Student: The target is a DUF4926 domain-containing protein from an unclassified Chamaesiphon: MKNPELFDVIELLIDLPAHSLCAGDRGAICEEYGNSQYEVEFTNSDGESIALVALSIDSFVIVWRSASKTWVPIAEKIQAILSALPEDNLSKVFEFARSVHNERISA

The starting nanobody, numbered sequentially along its chain, is: QVQLVESGGGLVQAGGSLRLSCAASGFTFGILLVWWYRQAPGKEREWVAAILYASGRTWYADSVKGRFTISRDNAKNTVYLQMNSLKPEDTAVYYCNVLAMDGSSDIEHYWGQGTQVTVSA

Predicted structure:
Amino acid sequence: MKNPELFDVIELLIDLPAHSLCAGDRGAICEEYGNSQYEVEFTNSDGESIALVALSIDSFVIVWRSASKTWVPIAEKIQAILSALPEDNLSKVFEFARSVHNERISA
Amino acid sequence: QVQLVESGGGLVQAGGSLRLSCAASGFTFGILLVWWYRQAPGKEREWVAAILYASGRTWYADSVKGRFTISRDNAKNTVYLQMNSLKPEDTAVYYCNVLAMDGSSDIEHYWGQGTQVTVSA
């Protein structure tokens, strides 16, 4: 997966209760620190800043690329999440994916 | 309906100044980021400046640092690009580009139609 870049929109993979943020919340990268650390600004639906947080690349997935102005395809997002998972978690994902595939064929 | 209206372009002599405006209306979600881009004939569109709308934090391409200033007026939902010490190399169509986001899965992203800036030697 391409590295996060300035102005990319990210989605949290973890809760951050100290900042009143949850997994699924989105923010924009506003600084790149190096060592896979990024500063992200989170806003509410009115566009007001609610948090400015330094995050490890492992804590989020990119959902929108600023350079191309395009959504990240769902398969690429899934790949990014899977790349950081231990084998036990990957086995659970495989079992779920197989289940979903079987339901599609049965329908 | 979403509208982005750029204005302020024109013909100016080298060393002169222009102020571009991008007036935004009709967005459902709060504006998160506004960029100015430019495209000269036969060249790829290039980024010029950006502003994080809520905080007012700004970024500039190296080619315009110290000469251009991006700013905003939240009450008018308008972003400005003050261009000073203009050079013939700054000749281009300038576009505003706006991203609005509600903190859920929805994003609104639009380009303006562009305004021509021509800098004569």

Tutor: All structures and binding outcomes here are computed, not measured.

Student: Is the nanobody variant p.Gly30Leu + p.Ile31Arg + p.Leu33Met worth pursuing for binding?

Tutor: No, it is predicted to bind far worse than the starting design, our reference. Originally, Gly30 in CDR1 makes a backbone hydrogen bond with target Ser45, Ile31 grazes target Gly47, and Leu33 rests against target Phe7. The variant has no reliable placement, so the cause is unclear.

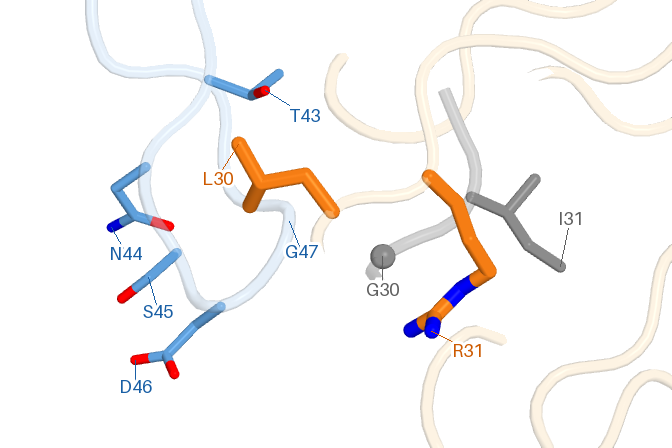
Binder edits p.Gly30Leu + p.Ile31Arg by target Ser45 and Gly47, with old side chains gray, new ones orange and target residues blue. The close-ups each come from a single predicted structure, whose polar contacts are dashed; the text goes by what most predictions agree on, which may be fewer bonds.

Student: How does p.Ile31Val + p.Asn97Ala + p.Asp102Ser fare against the reference?

Tutor: Far worse in the prediction, with no dependable binding arrangement. In CDR3, alanine cannot make Asn97's side-chain hydrogen bond to target Lys69. That may matter, but the binder residues beside target Gly47 and Ser45 also shrink.

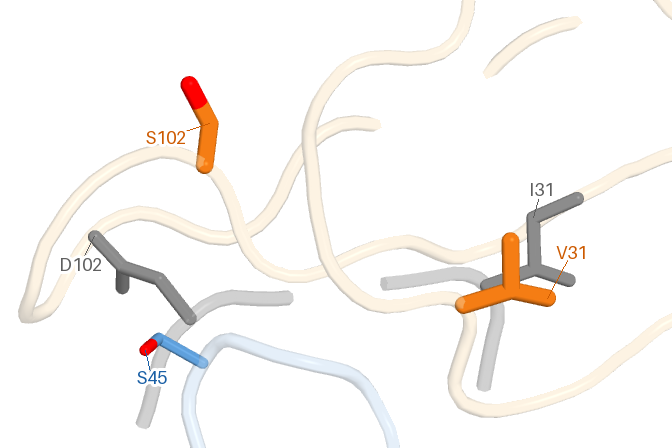
Binder edits p.Ile31Val + p.Asp102Ser with target Ser45.

Student: Say what p.Leu99Gln + p.Ser105Thr + p.Ile107Leu does to the interaction.

Tutor: It greatly loosens the modelled interaction, leaving the placement uncertain. In the reference's CDR3, Leu99 meets target Trp64, Ser105's backbone bonds to target Arg26, and Ile107 lies against target Val9, Trp64 and Trp71. Polar glutamine may suit that hydrophobic patch poorly.

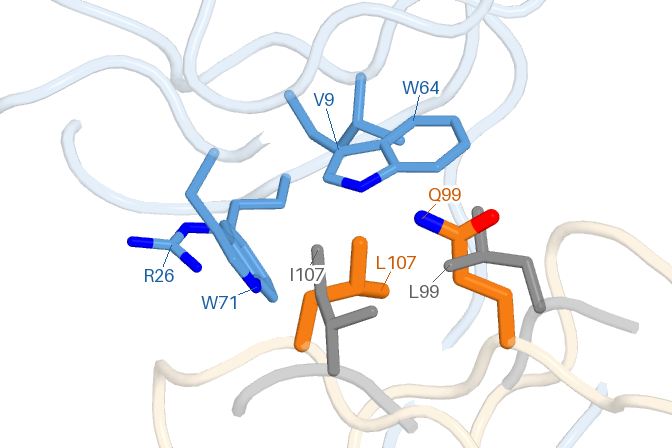
Binder edits p.Ile107Leu + p.Leu99Gln with target Val9, Trp64 and Trp71.

Student: Is p.Phe29Leu + p.Gly30Ala + p.Trp59Leu worth pursuing?

Tutor: No, predicted binding is much weaker. Trp59 in CDR2 covers target Leu6, Phe7 and Cys30, while leucine reaches only Phe7, which suggests this surface needs a broad ring. The binder also loses backbone hydrogen bonds to target Ser45 and Arg26, despite a new contact between its Trp47 and target Phe7.

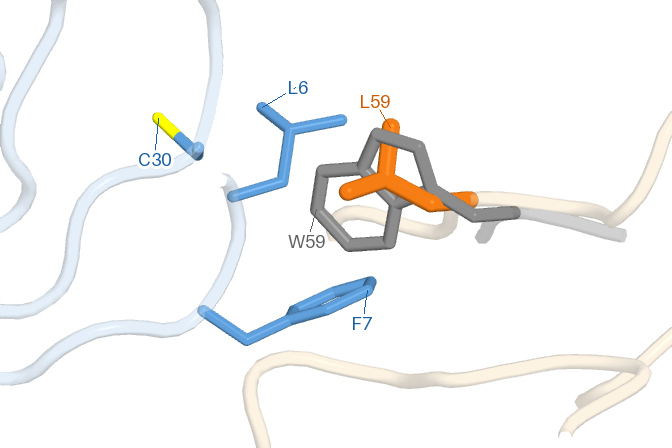
Binder edit p.Trp59Leu with target Leu6, Phe7 and Cys30.

Student: How does p.Arg57His + p.Asp106Arg compare?

Tutor: It is predicted to fare worse. Arg57 in CDR2 forms salt bridges with target Glu31 and Glu39, whereas the shorter, mostly neutral histidine holds no lasting contact. Binder position 106 only brushes target Arg26 either way, so losing positive charge beside the glutamates seems the likelier cause.

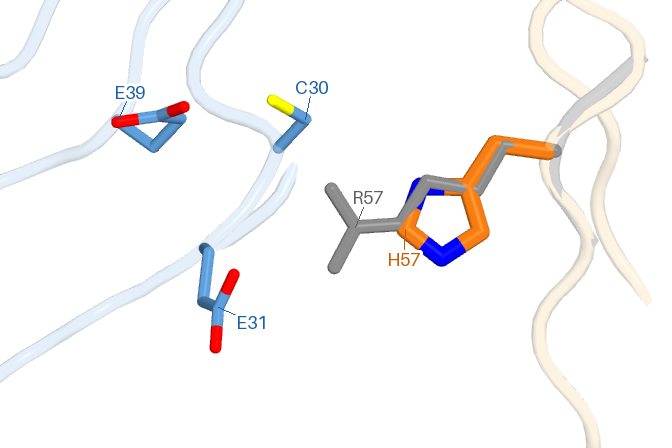
Binder edit p.Arg57His with target Glu31 and Glu39.

Student: What does p.Trp35Tyr + p.Leu52Val + p.Ser55Tyr do to the interaction?

Tutor: It sharply loosens the predicted interaction, and no trustworthy complex emerges. Binder Trp35 spans target Phe7 and Trp64, while Leu52 and, faintly, Ser55 touch target Glu41. Smaller side chains at 35 and 52 could leave gaps, and tyrosine at 55 could crowd the site.

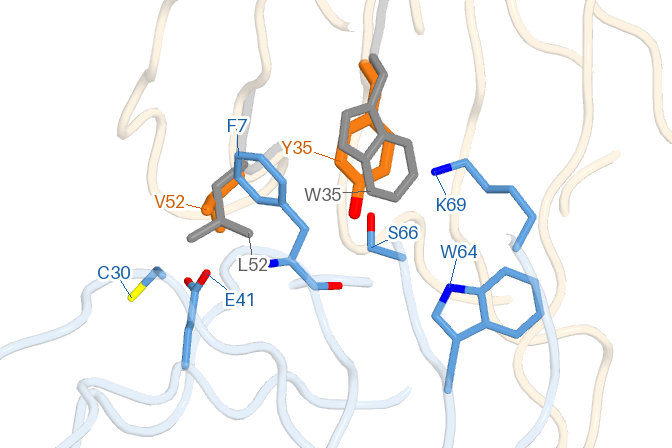
Binder edits p.Trp35Tyr + p.Leu52Val with target Phe7, Glu41 and Trp64.

Student: Is p.Leu33Phe + p.Trp35Gln + p.Leu52Val worth pursuing?

Tutor: No, it is expected to bind far worse, with its position unresolved. Binder Leu33 and Trp35 both meet target Phe7. Enlarging one and making the other polar plausibly spoils that fit, though binder Leu52 also shortens beside target Glu41.

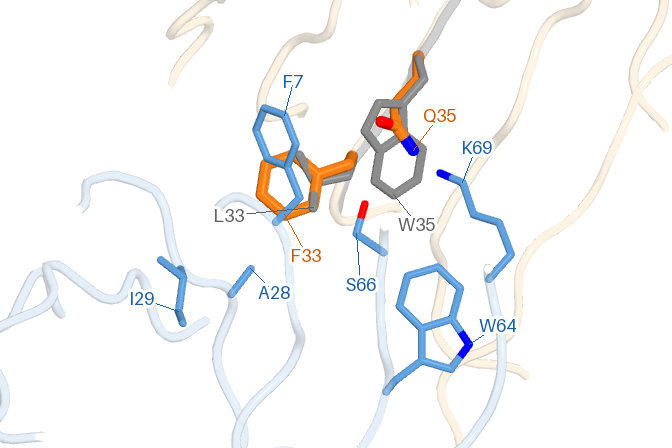
Binder edits p.Trp35Gln + p.Leu33Phe, overlaid on the reference pose, with target Phe7 and Trp64.

Student: How does p.Gly30Ile + p.Ser105Gly + p.His109Asp fare?

Tutor: Better in the prediction, so it becomes the reference. Binder Ile30 trades the hydrogen bond with target Ser45 for contact with target Gly47. Gly105 keeps the bond to target Arg26, which needs only backbone, and Asp109 keeps target Trp64 but slips from Lys69. Binder Ser55 gains a hydrogen bond to target Glu41, while Leu32 and Met101 lose contacts. No single edit can claim the gain.

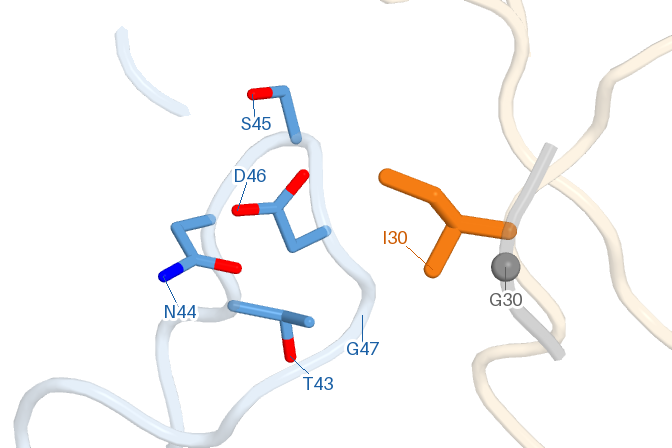
Binder edit p.Gly30Ile with the target loop from Thr43 to Gly47.

Student: Say what p.Ile107Leu + p.Glu108Asp does.

Tutor: Nothing notable; the predicted interaction holds and the reference stays. Binder Leu107 loses target Trp64 but retains Val9 and Trp71, including a backbone hydrogen bond to the latter. Binder position 108 still just skims that tryptophan. Both edits preserve the side chain's character, which probably explains the tolerance.

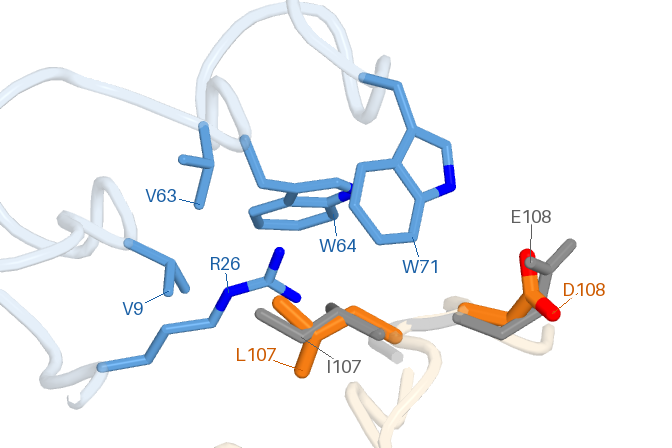
Binder edits p.Ile107Leu + p.Glu108Asp with target Val9, Trp64 and Trp71.

Student: Is p.Met101Glu + p.Asp106Arg + p.Ile107Leu worth pursuing?

Tutor: Yes, it is predicted to bind better and becomes the reference. Binder Met101 hardly reaches target Thr43, but Glu101 forms a salt bridge with target Arg26. Binder Arg106 settles against target Trp71, and Leu107 keeps the hydrophobic contacts, though not the backbone bond. Charge pairing and arginine's fit against an aromatic ring may both help.

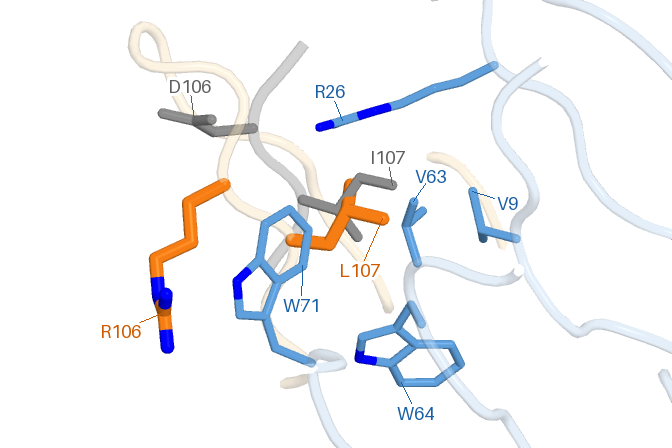
Binder edits p.Ile107Leu + p.Asp106Arg with target Val9, Arg26, Trp64 and Trp71.

Student: How does p.Ile30His + p.Trp35Tyr + p.Trp59Ile compare?

Tutor: Its predicted binding is far worse. Binder His30 loses target Asp46. Tyr35 gains a hydrogen bond to target Ser66 but gives up Trp64, and Ile59 keeps target Phe7 without Leu6 or Cys30. The new polar contact apparently cannot make up for the tryptophans' coverage.

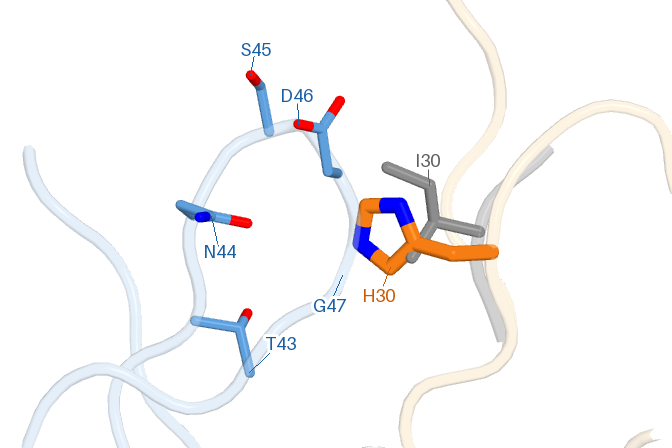
Binder edit p.Ile30His with target Ser45, Asp46 and Gly47.

Student: What does p.Leu33Ala + p.Ser55Asp + p.Arg57Tyr do to the interaction?

Tutor: It loosens it greatly in the model, which gives no credible docking. Alanine offers target Phe7 less surface, aspartate puts negative charge where binder Ser55 bonds to target Glu41, and tyrosine cannot form salt bridges with target Glu31 and Glu39. Any of these could contribute.

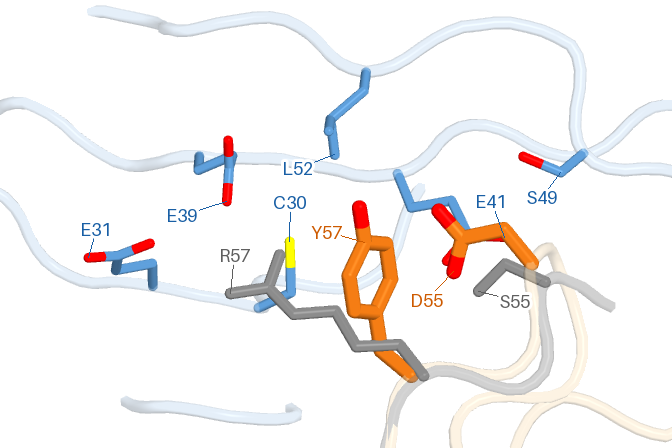
Binder edits p.Arg57Tyr + p.Ser55Asp, overlaid on the reference pose, with target Glu31, Glu39 and Glu41.

Student: Is p.Arg57Met + p.Asn97Gln + p.Asp109Gln worth pursuing?

Tutor: No, computed binding falls steeply. Binder Met57 still meets target Cys30 but lacks the salt bridges. Both new glutamines hydrogen-bond to target Lys69, yet Gln109 loses target Trp64, and binder Arg106 leaves target Trp71. Removing charges that complement the target may be part of the cost.

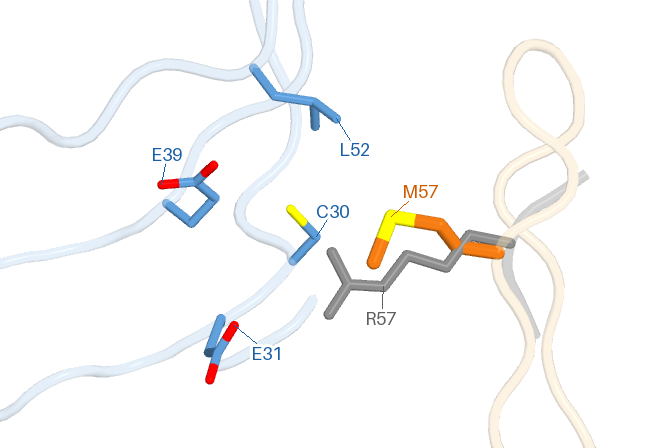
Binder edit p.Arg57Met with target Cys30, Glu31 and Glu39.

Student: How does p.Ser55Arg + p.Leu99Pro fare?

Tutor: Far worse, by prediction, without a convincing bound position. Arginine might seem to suit target Glu41, but it is much bulkier than the serine bonded there. Proline removes the leucine lying against target Trp64 and may distort CDR3.

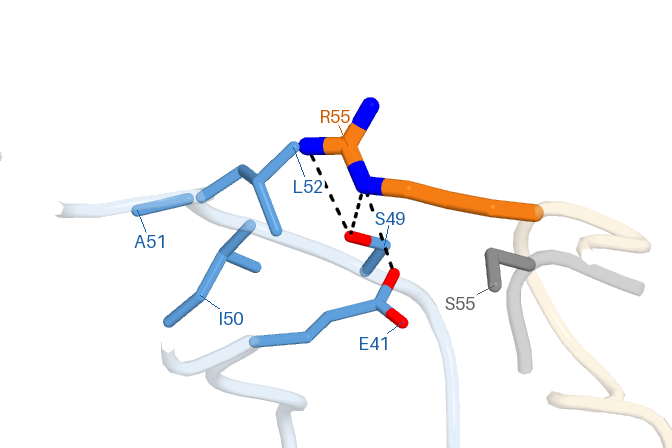
Binder edit p.Ser55Arg with target Glu41 and Ser49.

Student: Say what p.Arg106Gln + p.Leu107Asp + p.Asp109Glu does.

Tutor: It loosens the predicted interaction considerably. Binder Asp107 gains a salt bridge with target Arg26 but abandons Val9 and Trp64. Gln106 leaves target Trp71, and binder Gly105 loses its backbone bond, while Glu109 keeps the same partners. A salt bridge seems a poor exchange for covering this hydrophobic patch.

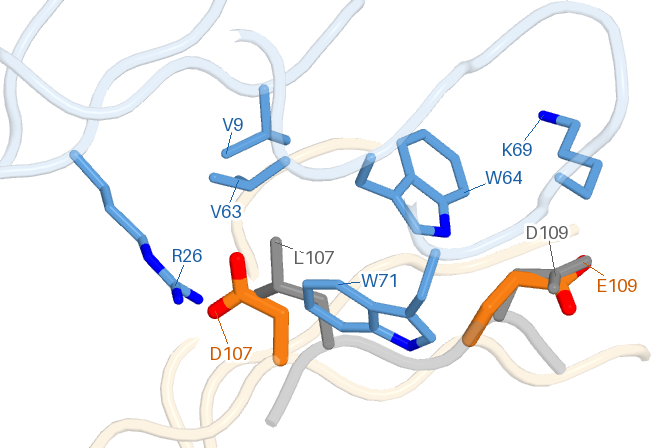
Binder edits p.Leu107Asp + p.Asp109Glu with target Val9, Arg26, Trp64 and Lys69.

Student: Is p.Leu32Trp + p.Arg57Lys worth pursuing?

Tutor: Yes, it is predicted to bind better and becomes the reference. In CDR1, Leu32 only grazes target Thr43, whereas Trp32 spreads across target Val9, Arg26, Gly27, Ala28 and Thr43. Binder Lys57 loses the salt bridges but keeps target Cys30 and a positive charge. The large ring probably fills unused space, outweighing those losses and binder Ile30's retreat from target Asp46 and Gly47, though neither edit is tested alone.

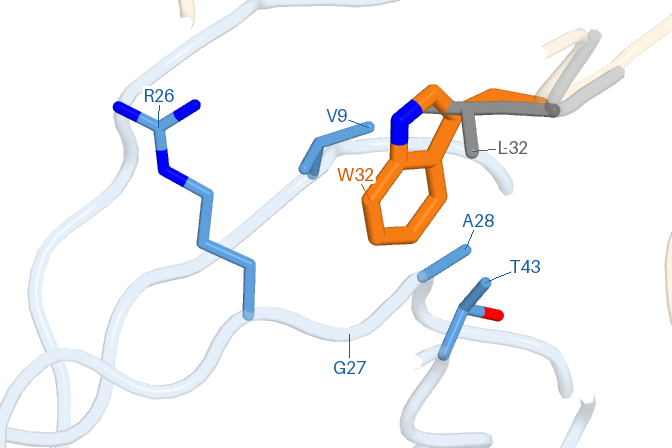
Binder edit p.Leu32Trp with target Val9, Arg26, Gly27, Ala28 and Thr43.

Student: How does p.Gly105Ile + p.Leu107Lys + p.Asp109Phe compare?

Tutor: Much worse in the model, which cannot place it reliably. Lysine brings charge to the hydrophobic patch of target Val9, Trp64 and Trp71. Isoleucine may disturb the backbone bond to target Arg26, and phenylalanine removes an acid beside target Lys69.

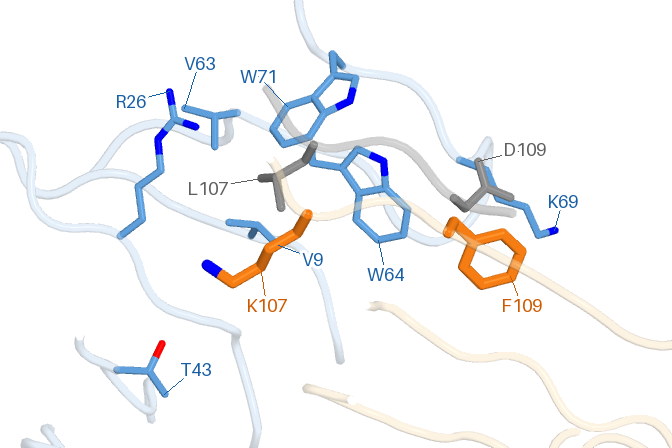
Binder edits p.Leu107Lys + p.Asp109Phe with target Val9, Trp64, Lys69 and Trp71.

Student: What does p.Ile30Val + p.Ser55Pro + p.Leu99Tyr do to the interaction?

Tutor: It greatly loosens the predicted interaction, and the binding mode is uncertain. Valine trims the side chain meeting target Ser45, proline lacks the hydroxyl for bonding to target Glu41, and tyrosine may be too large beside target Trp64.

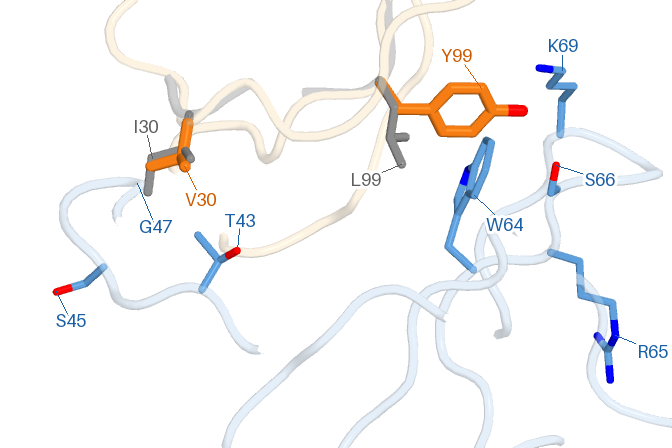
Binder edits p.Ile30Val + p.Leu99Tyr, overlaid on the reference pose, with target Ser45 and Trp64.

Student: Which design is best overall?

Tutor: The one carrying p.Gly30Ile + p.Leu32Trp + p.Arg57Lys + p.Met101Glu + p.Ser105Gly + p.Asp106Arg + p.Ile107Leu + p.His109Asp. It has a confidently modelled interface and is predicted to bind far better than the start.

Its sequence is: QVQLVESGGGLVQAGGSLRLSCAASGFTFIIWLVWWYRQAPGKEREWVAAILYASGKTWYADSVKGRFTISRDNAKNTVYLQMNSLKPEDTAVYYCNVLAEDGSGRLEDYWGQGTQVTVSA

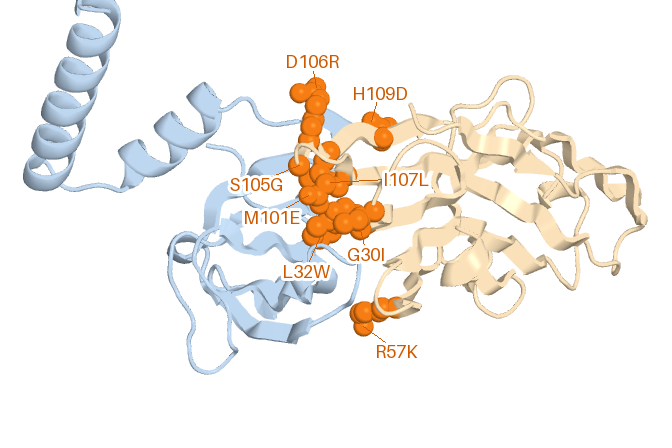
The whole final complex, with the target pale blue, the binder pale orange and side chains that differ from the start as orange spheres.

Student: What does this target want from a binder?

Tutor: The predictions favor broad hydrophobic coverage. Binder Leu33, Trp35, Ala50 and Trp59 gather around target Phe7. Trp35, Leu99 and Leu107 cover target Trp64, with leucine or isoleucine at 107 also reaching Val9 and Trp71. Tryptophan at binder 32 covers the surface around target Gly27 and Ala28.

Around that core, they favor matched polar partners: binder Glu101 and the backbone of 105 for target Arg26, Tyr37 and Asn97 for target Lys69, Ser55 for target Glu41, Arg106 against target Trp71, and a positive side chain at binder 57, near target Glu31 and Glu39.

They disfavor shrinking the binder's Trp35 or Trp59, charging position 107, and replacing Leu99 or Ser55 with the residues tried. Since every variant combines edits, these preferences for individual positions remain inferences.